Designing a minibinder for a P-II nitrogen regulatory protein

The starting design is a 72-residue minibinder with two helices and a short strand between them. Its target is a P-II family nitrogen regulatory protein from Eubacteriales.

Target sequence: MIHDDVPSCLEFLTIIAGRKLKASLIESLSAEGGRLITVMYGKGSVKTDYLRDMFGLVPEENKVVITCLLPCKKVDTVMDMLVSKFHFDKPNTGIAFTVPINITF

Starting binder sequence: PEEAEAELAEAEALSDKLFKEMAEEAAESFGESPEDVRFIRIGSGFFYDDLFSEEIGEAVINSAERVRRYLQ

The predicted pose of the binder on its target:
Amino acid sequence: MIHDDVPSCLEFLTIIAGRKLKASLIESLSAEGGRLITVMYGKGSVKTDYLRDMFGLVPEENKVVITCLLPCKKVDTVMDMLVSKFHFDKPNTGIAFTVPINITF
Amino acid sequence: PEEAEAELAEAEALSDKLFKEMAEEAAESFGESPEDVRFIRIGSGFFYDDLFSEEIGEAVINSAERVRRYLQ
Repeated sequence: MIHDDVPSCLEFLTIIAGRKLKASLIESLSAEGGRLITVMYGKGSVKTDYLRDMFGLVPEENKVVITCLLPCKKVDTVMDMLVSKFHFDKPNTGIAFTVPINITF
Repeated sequence: PEEAEAELAEAEALSDKLFKEMAEEAAESFGESPEDVRFIRIGSGFFYDDLFSEEIGEAVINSAERVRRYLQ
């Protein structure tokens, strides 16, 4: 299958964050050209009791896993946006990473 | 105290290692070599445990495989 709209350079973006951010993240990713946005749900916890007590965290915190395709040139823009808009540079906000996609057209 | 900081650093290092392994496994779904993976991570204080890591890892890999098949 060949899709005429698919860019020639793509990266697979994964975001894991608190579930409250789901709608805002999806909207922002779509606005930046994210395609094939997938949403999955899970829970996170801190295994070390001391860290849980220190942060005051609940062991099973509701998380969302969002994946999408990004054009390679949009990756830096999206990562900057996650920092500036969603404050991913702050503790306990979320994590994001990308993986290159090797597609031959 | 110092012990709390050391435990935090250890937990963050373990989480970072596990997320990087997940990214490398997803990269293999796309035909990329693990050593060529660009793991660009942002975020801290986000911890990974054994139960959470298996569910998240499977979800990411399944998503990567589904995307790869769709693009073919």

The binder's first helix reaches from target Tyr50 and Leu51 across Ile16 and Phe97 to Ile101. Its strand lies by target Met79 and Phe97, and its second helix covers target Phe12, Met40, Val65 and Thr67. All structures and outcomes here are computed, with no affinity measurements behind them.

Each round makes replacements in the binder and is compared with the working design, the best one so far.

Round 1. What does E32M do? Binder Glu32, in a loop, rests against target Pro100 and Asn102 and hydrogen-bonds to the Asn102 backbone. Prediction: The replacement is tolerated, with no clear change, and is not kept. Methionine touches both residues but gives up the hydrogen bond, which suggests that bond is dispensable.

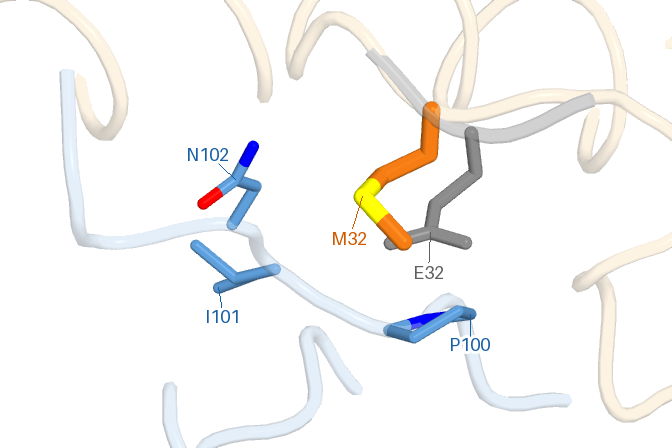
E32M beside target Pro100, Ile101 and Asn102, with the old side chain gray, the new one orange and target residues blue. Throughout, dashed lines are the polar contacts of just the one model drawn; the text counts only contacts that most of the models share.

Round 2. How do I42P and F47N fare together? In a binder loop, Ile42 contacts target Phe88, while Phe47 grazes target Ser45 and Val46. Prediction: Binding is expected to stay about level, and neither is kept. The binder shifts, Pro42 finds no lasting partner, and Asn47 hydrogen-bonds to the backbone of target Asn92. Gains and losses may cancel.

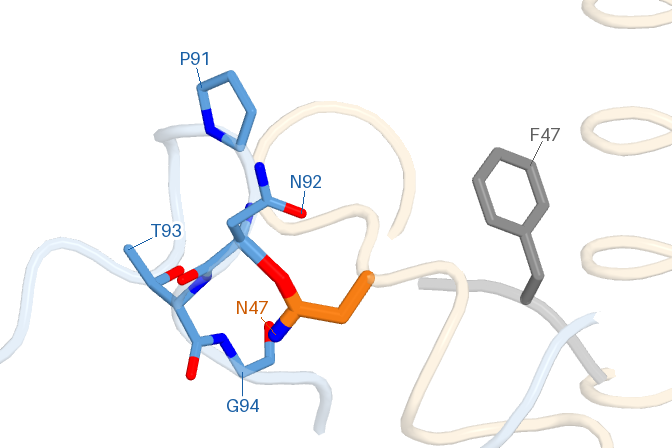
F47N near target Pro91, Asn92, Thr93 and Gly94, with the old binder overlaid on the new pose.

Round 3. What follows from R41G? Binder Arg41, just past the strand, only brushes target Ile95. Prediction: This is a large predicted gain, and it becomes the working design. Gly41 itself makes only faint contact with target Phe88, Gly94 and Ile95, but binder Phe19 now reaches target Ala96 and Phe97, and binder Ala26 reaches Phe97. Removing a long, charged side chain may let neighboring nonpolar surfaces settle together.

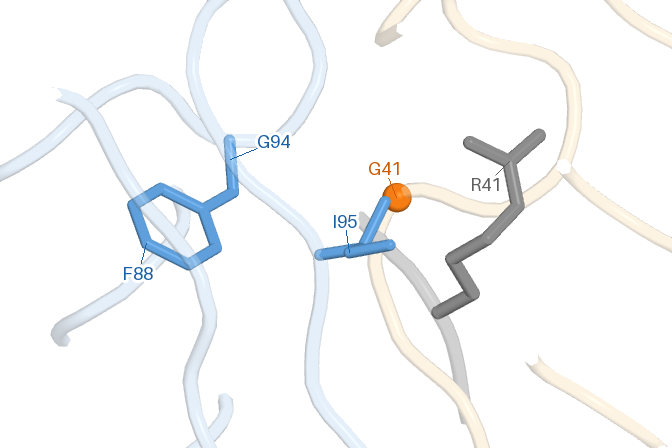
R41G near target Phe88, Gly94 and Ile95, with the old binder overlaid on the new pose.

Round 4. What is the effect of I40G? Ile40, on the binder's strand, nestles against target Met79, Val83 and Phe88 and shares a backbone hydrogen bond with Ala96. Prediction: The variant is expected to be a much weaker binder. Glycine keeps the backbone bond but leaves the hydrophobic patch uncovered. The binder moves, and its Phe46 loses target Ile16, Ala17 and Lys63. The isoleucine side chain probably anchors the strand.

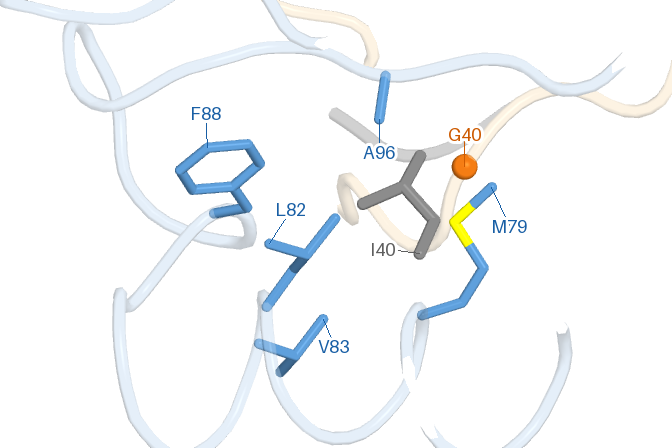
I40G among target Met79, Leu82, Val83, Phe88 and Ala96.

Round 5. How does F30W compare? Phe30, late in the binder's first helix, lies against target Phe12 and Ile101. Prediction: The replacement is strongly damaging. Tryptophan meets the same partners, but binder Ser63 loses target Phe12 and binder Leu71 loses target Ile101. The wider ring may disturb the second helix where it shares this patch.

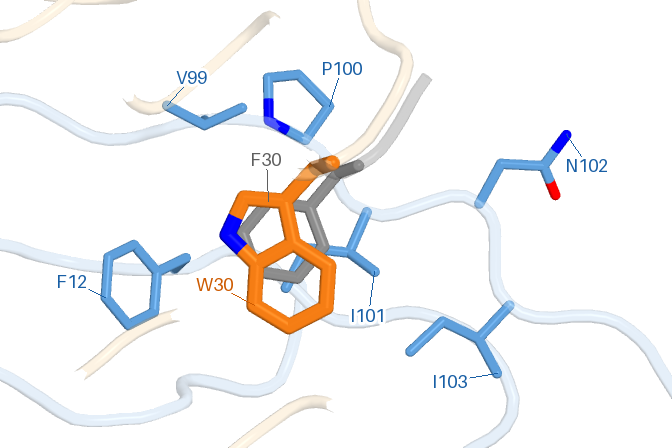
F30W with target Phe12 and the stretch from Val99 to Ile103.

Round 6. What comes of A59F? Ala59, in the binder's second helix, touches only target Met40. Prediction: The replacement is expected to enhance affinity and joins R41G in the working design. Phenylalanine spreads over target Thr38, Val39, Met40, Val65 and Thr67. Its ring likely buries a largely nonpolar strand surface that alanine is too short to cover.

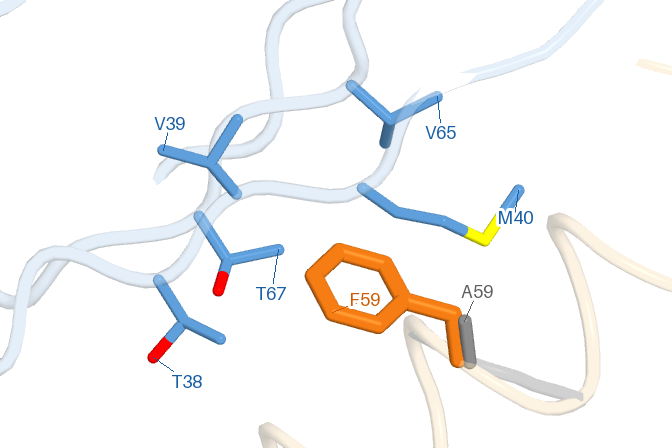
A59F against target Thr38, Val39, Met40, Val65 and Thr67.

Round 7. What happens with F47Y and A64G? Binder loop residue Phe47 now rests on target Ser45 and Val46, and Ala64, in the second helix, meets target Phe12. Prediction: The pair gives a large predicted loss. Tyr47 contacts target Val46 and Lys47 and forms a backbone hydrogen bond with Ser45, while Gly64 scarcely reaches Phe12. Binder Phe19 also loses target Ala96 and Phe97. Glycine may loosen the helix, but the blame cannot be divided.

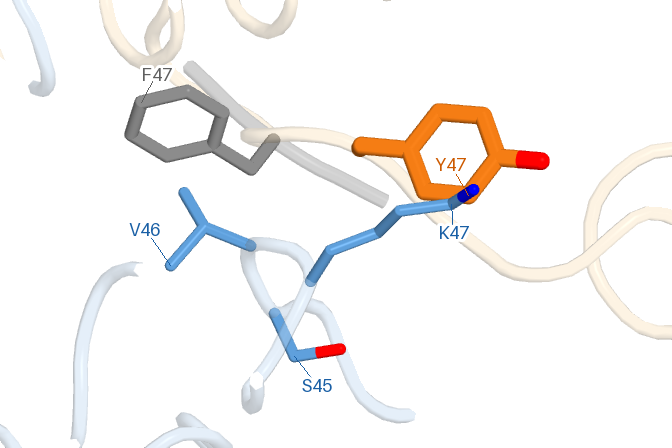
F47Y by target Ser45, Val46 and Lys47, with the old binder overlaid on the new pose.

Round 8. What about E3V with A64G? Glu3, near the start of the binder's first helix, has no regular partner, and Ala64 sits against target Phe12. Prediction: This is a poorer predicted binder. Val3 skims target Met54, and Gly64 again has little contact with Phe12. Two losses sharing A64G suggest that the alanine methyl matters, though neither round tests it alone.

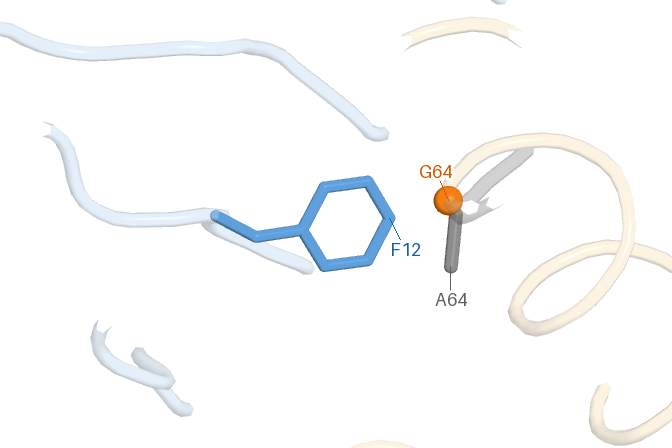
A64G beside target Phe12.

Round 9. How does E32F perform? Binder Glu32 now contacts target Val99, Pro100 and Asn102, with its hydrogen bond to the Asn102 backbone. Prediction: The replacement is expected to reduce affinity. Phenylalanine adds target Ile101 but loses Val99 and the hydrogen bond. Since methionine gives up that bond harmlessly in round 1, the rigid ring's fit is the likelier problem.

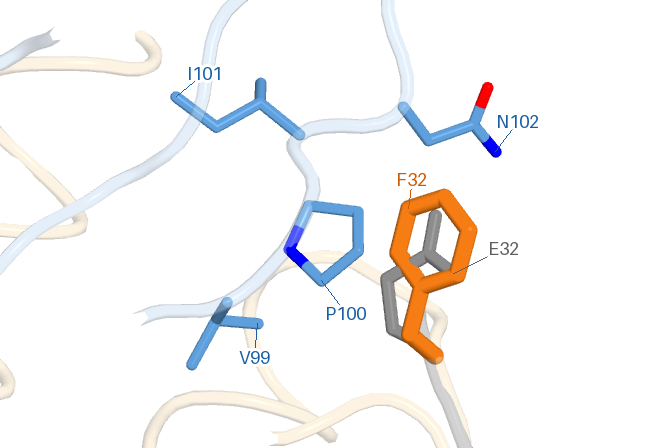
E32F along target Val99, Pro100, Ile101 and Asn102.

Round 10. What does F19W bring? Phe19, midway along the binder's first helix, touches target Ile16, Ile95, Ala96 and Phe97. Prediction: A much poorer predicted binder results. Tryptophan retains only Ile16 and Ile95, and binder Ala26 and Ala27 lose target Phe97 and Val99, respectively. The larger ring may prop the helix away from this hydrophobic surface.

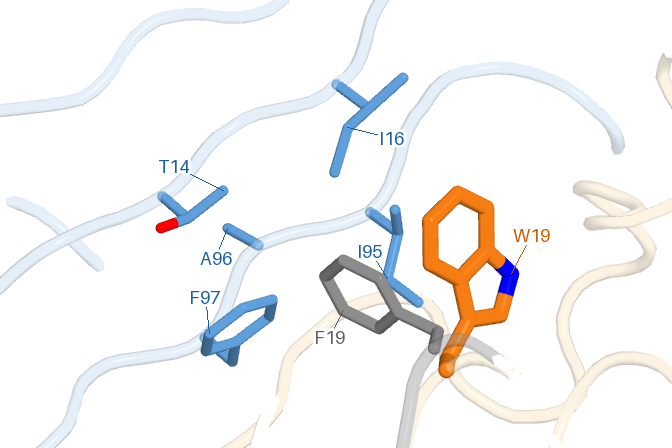
F19W among target Thr14, Ile16, Ile95, Ala96 and Phe97.

Round 11. How do F30Y and Y70V work out? Binder Phe30 contacts target Phe12 and Ile101. Tyr70, late in the second helix, lies against target Arg35, Leu36 and Leu69 and hydrogen-bonds to Arg35. Prediction: The pair is severely damaging, and no reliable bound arrangement emerges, so new contacts cannot be described. A hydroxyl may suit the nonpolar patch at position 30 poorly, or valine may be too short at 70; either or both could be responsible.

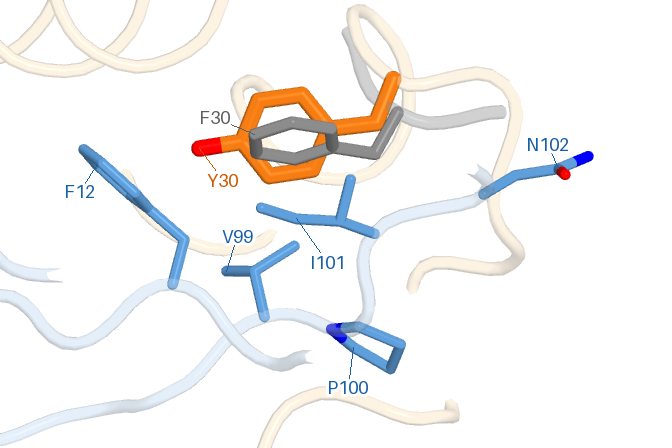
F30Y with target Phe12, Val99, Pro100, Ile101 and Asn102.

Round 12. What do A11R and E32M do together? Ala11, in the binder's first helix, lightly touches target Val46 and Leu51. Binder Glu32 still contacts target Val99, Pro100 and Asn102. Prediction: The variant is expected to be a stronger binder, and both replacements enter the working design. Arg11 just grazes target Thr48, Met32 lies on target Val99 and Pro100, and binder Phe30 gains a backbone hydrogen bond with target Asn102. Flexible methionine may suit this nonpolar edge, but alone it was neutral in an earlier design, so neither replacement can claim the credit.

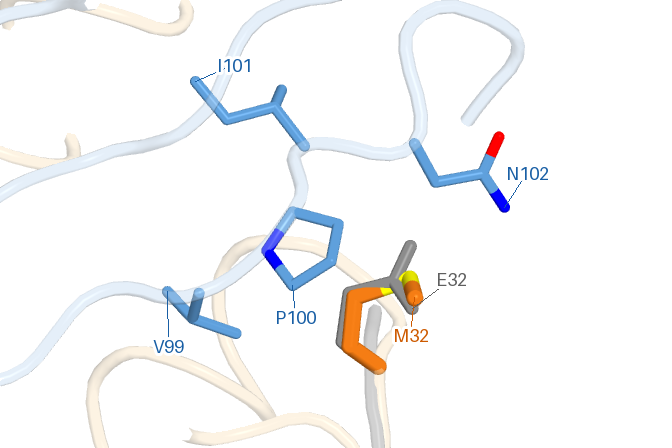
E32M beside target Val99, Pro100, Ile101 and Asn102.

Round 13. What is the result of S63R? Ser63, in the binder's second helix, touches target Phe12 and Thr67 and hydrogen-bonds to Thr67. Prediction: Affinity is expected to fall sharply, and the binder cannot be placed with confidence. A long, charged side chain is probably hard to fit where a small hydroxyl serves.

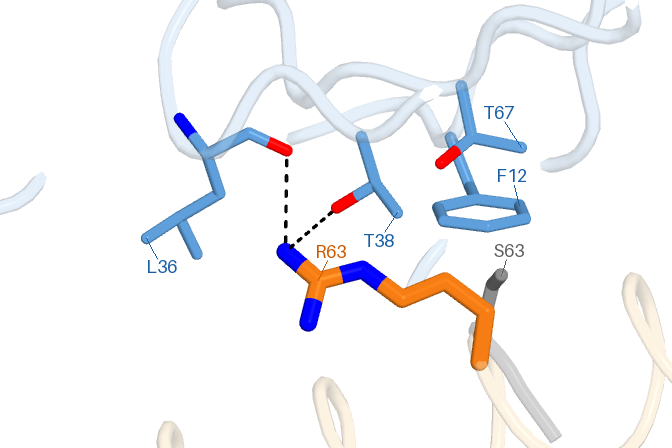
S63R near target Phe12, Leu36, Thr38 and Thr67.

Round 14. How does F19W fare in the present working design? Binder Phe19 still touches target Ile16, Ile95, Ala96 and Phe97. Prediction: Again there is a large predicted loss. Tryptophan keeps only Ile16 and Ile95, and binder Ala26 once more parts from target Phe97. The repeat supports a size or shape limit here.

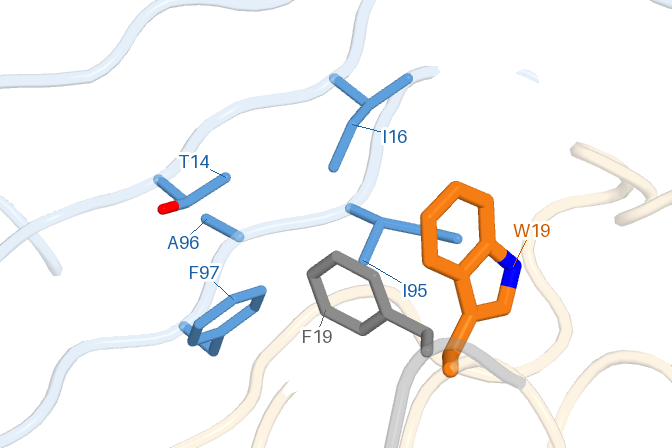
F19W with target Thr14, Ile16, Ile95, Ala96 and Phe97.

Round 15. What happens when I40G and S63R are combined? Binder Ile40 contacts target Met79, Val83 and Phe88 and bonds to the Ala96 backbone, while Ser63 touches target Phe12 and bonds to Thr67. Prediction: The combination is expected to be a far weaker binder, like each replacement alone. The binder shifts, and Gly40 hardly meets Met79 and Ala96. Arg63 touches Phe12 and hydrogen-bonds to target Thr38 and the Leu36 backbone, apparently too little to offset the lost fit.

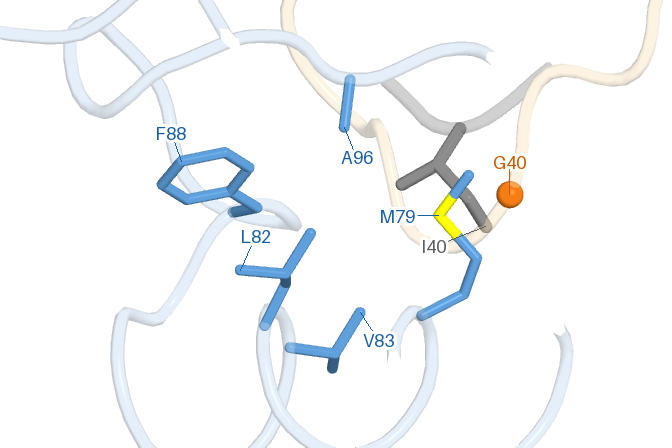
I40G near target Met79, Leu82, Val83, Phe88 and Ala96.

Round 16. What does I40V change? Binder Ile40 has the same target partners: Met79, Val83, Phe88 and the Ala96 backbone. Prediction: The replacement is tolerated but offers no clear advantage, so isoleucine stays. Valine loses Val83 yet keeps Met79, Phe88 and the backbone bond. Unlike glycine, this branched, strand-friendly residue seems to cover enough of the patch.

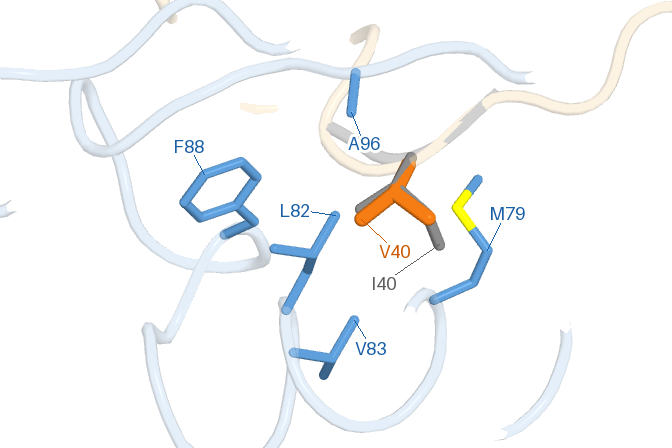
I40V among target Met79, Leu82, Val83, Phe88 and Ala96.

Round 17. What does A27F do? Ala27, in the binder's first helix, makes slight contact with target Val99. Prediction: The replacement is highly damaging, leaving no trustworthy model of the complex. There may be no room for a ring between this helix and the target, though no contacts are available to confirm that.

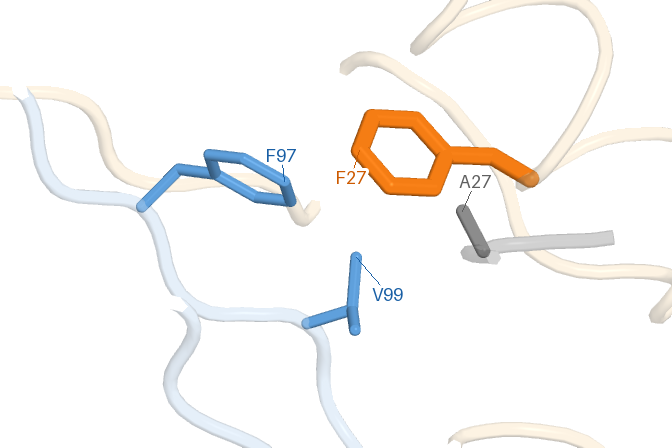
A27F near target Phe97 and Val99.

The best design is the one from round 12, carrying A11R, E32M, R41G and A59F. It is a far better predicted binder than the start, with a confidently modelled interface.

Final binder sequence: PEEAEAELAEREALSDKLFKEMAEEAAESFGMSPEDVRFIGIGSGFFYDDLFSEEIGEFVINSAERVRRYLQ

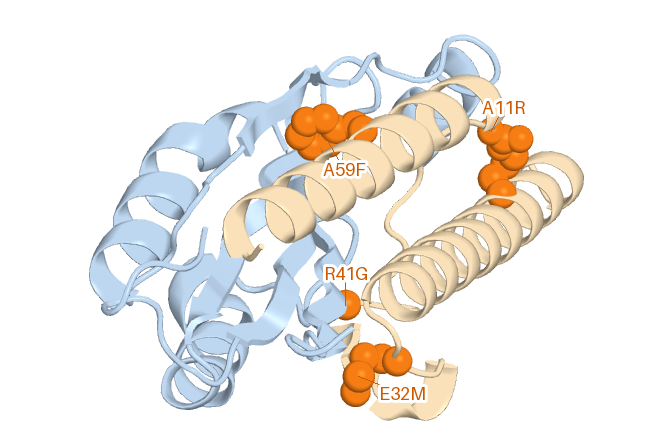
The final complex, with the target pale blue, the binder pale orange and side chains that differ from the start as orange spheres.

Against this target, the predictions favor closely fitted hydrophobic side chains over its strands. In the binder, that means phenylalanine at 19 against target Ile16 and Ile95 to Phe97, at 30 against target Phe12 and Ile101, and at 59 over target Thr38 to Met40, Val65 and Thr67. Binder position 40 needs isoleucine or valine facing target Met79 and Phe88. Binder Phe46 also makes broad contact, around target Ile16 and Gly94, but is never varied.

Small residues are favored at other binder positions: glycine at 41, alanine at 27, serine at 63 for its bond to target Thr67, and probably alanine at 64. Arg11 and Met32 are supported only as a pair. The predictions argue against tryptophan at 19 or 30, phenylalanine at 27 or 32, glycine at 40 and arginine at 63. Added bulk appears to pay where it covers open target surface without displacing neighboring contacts.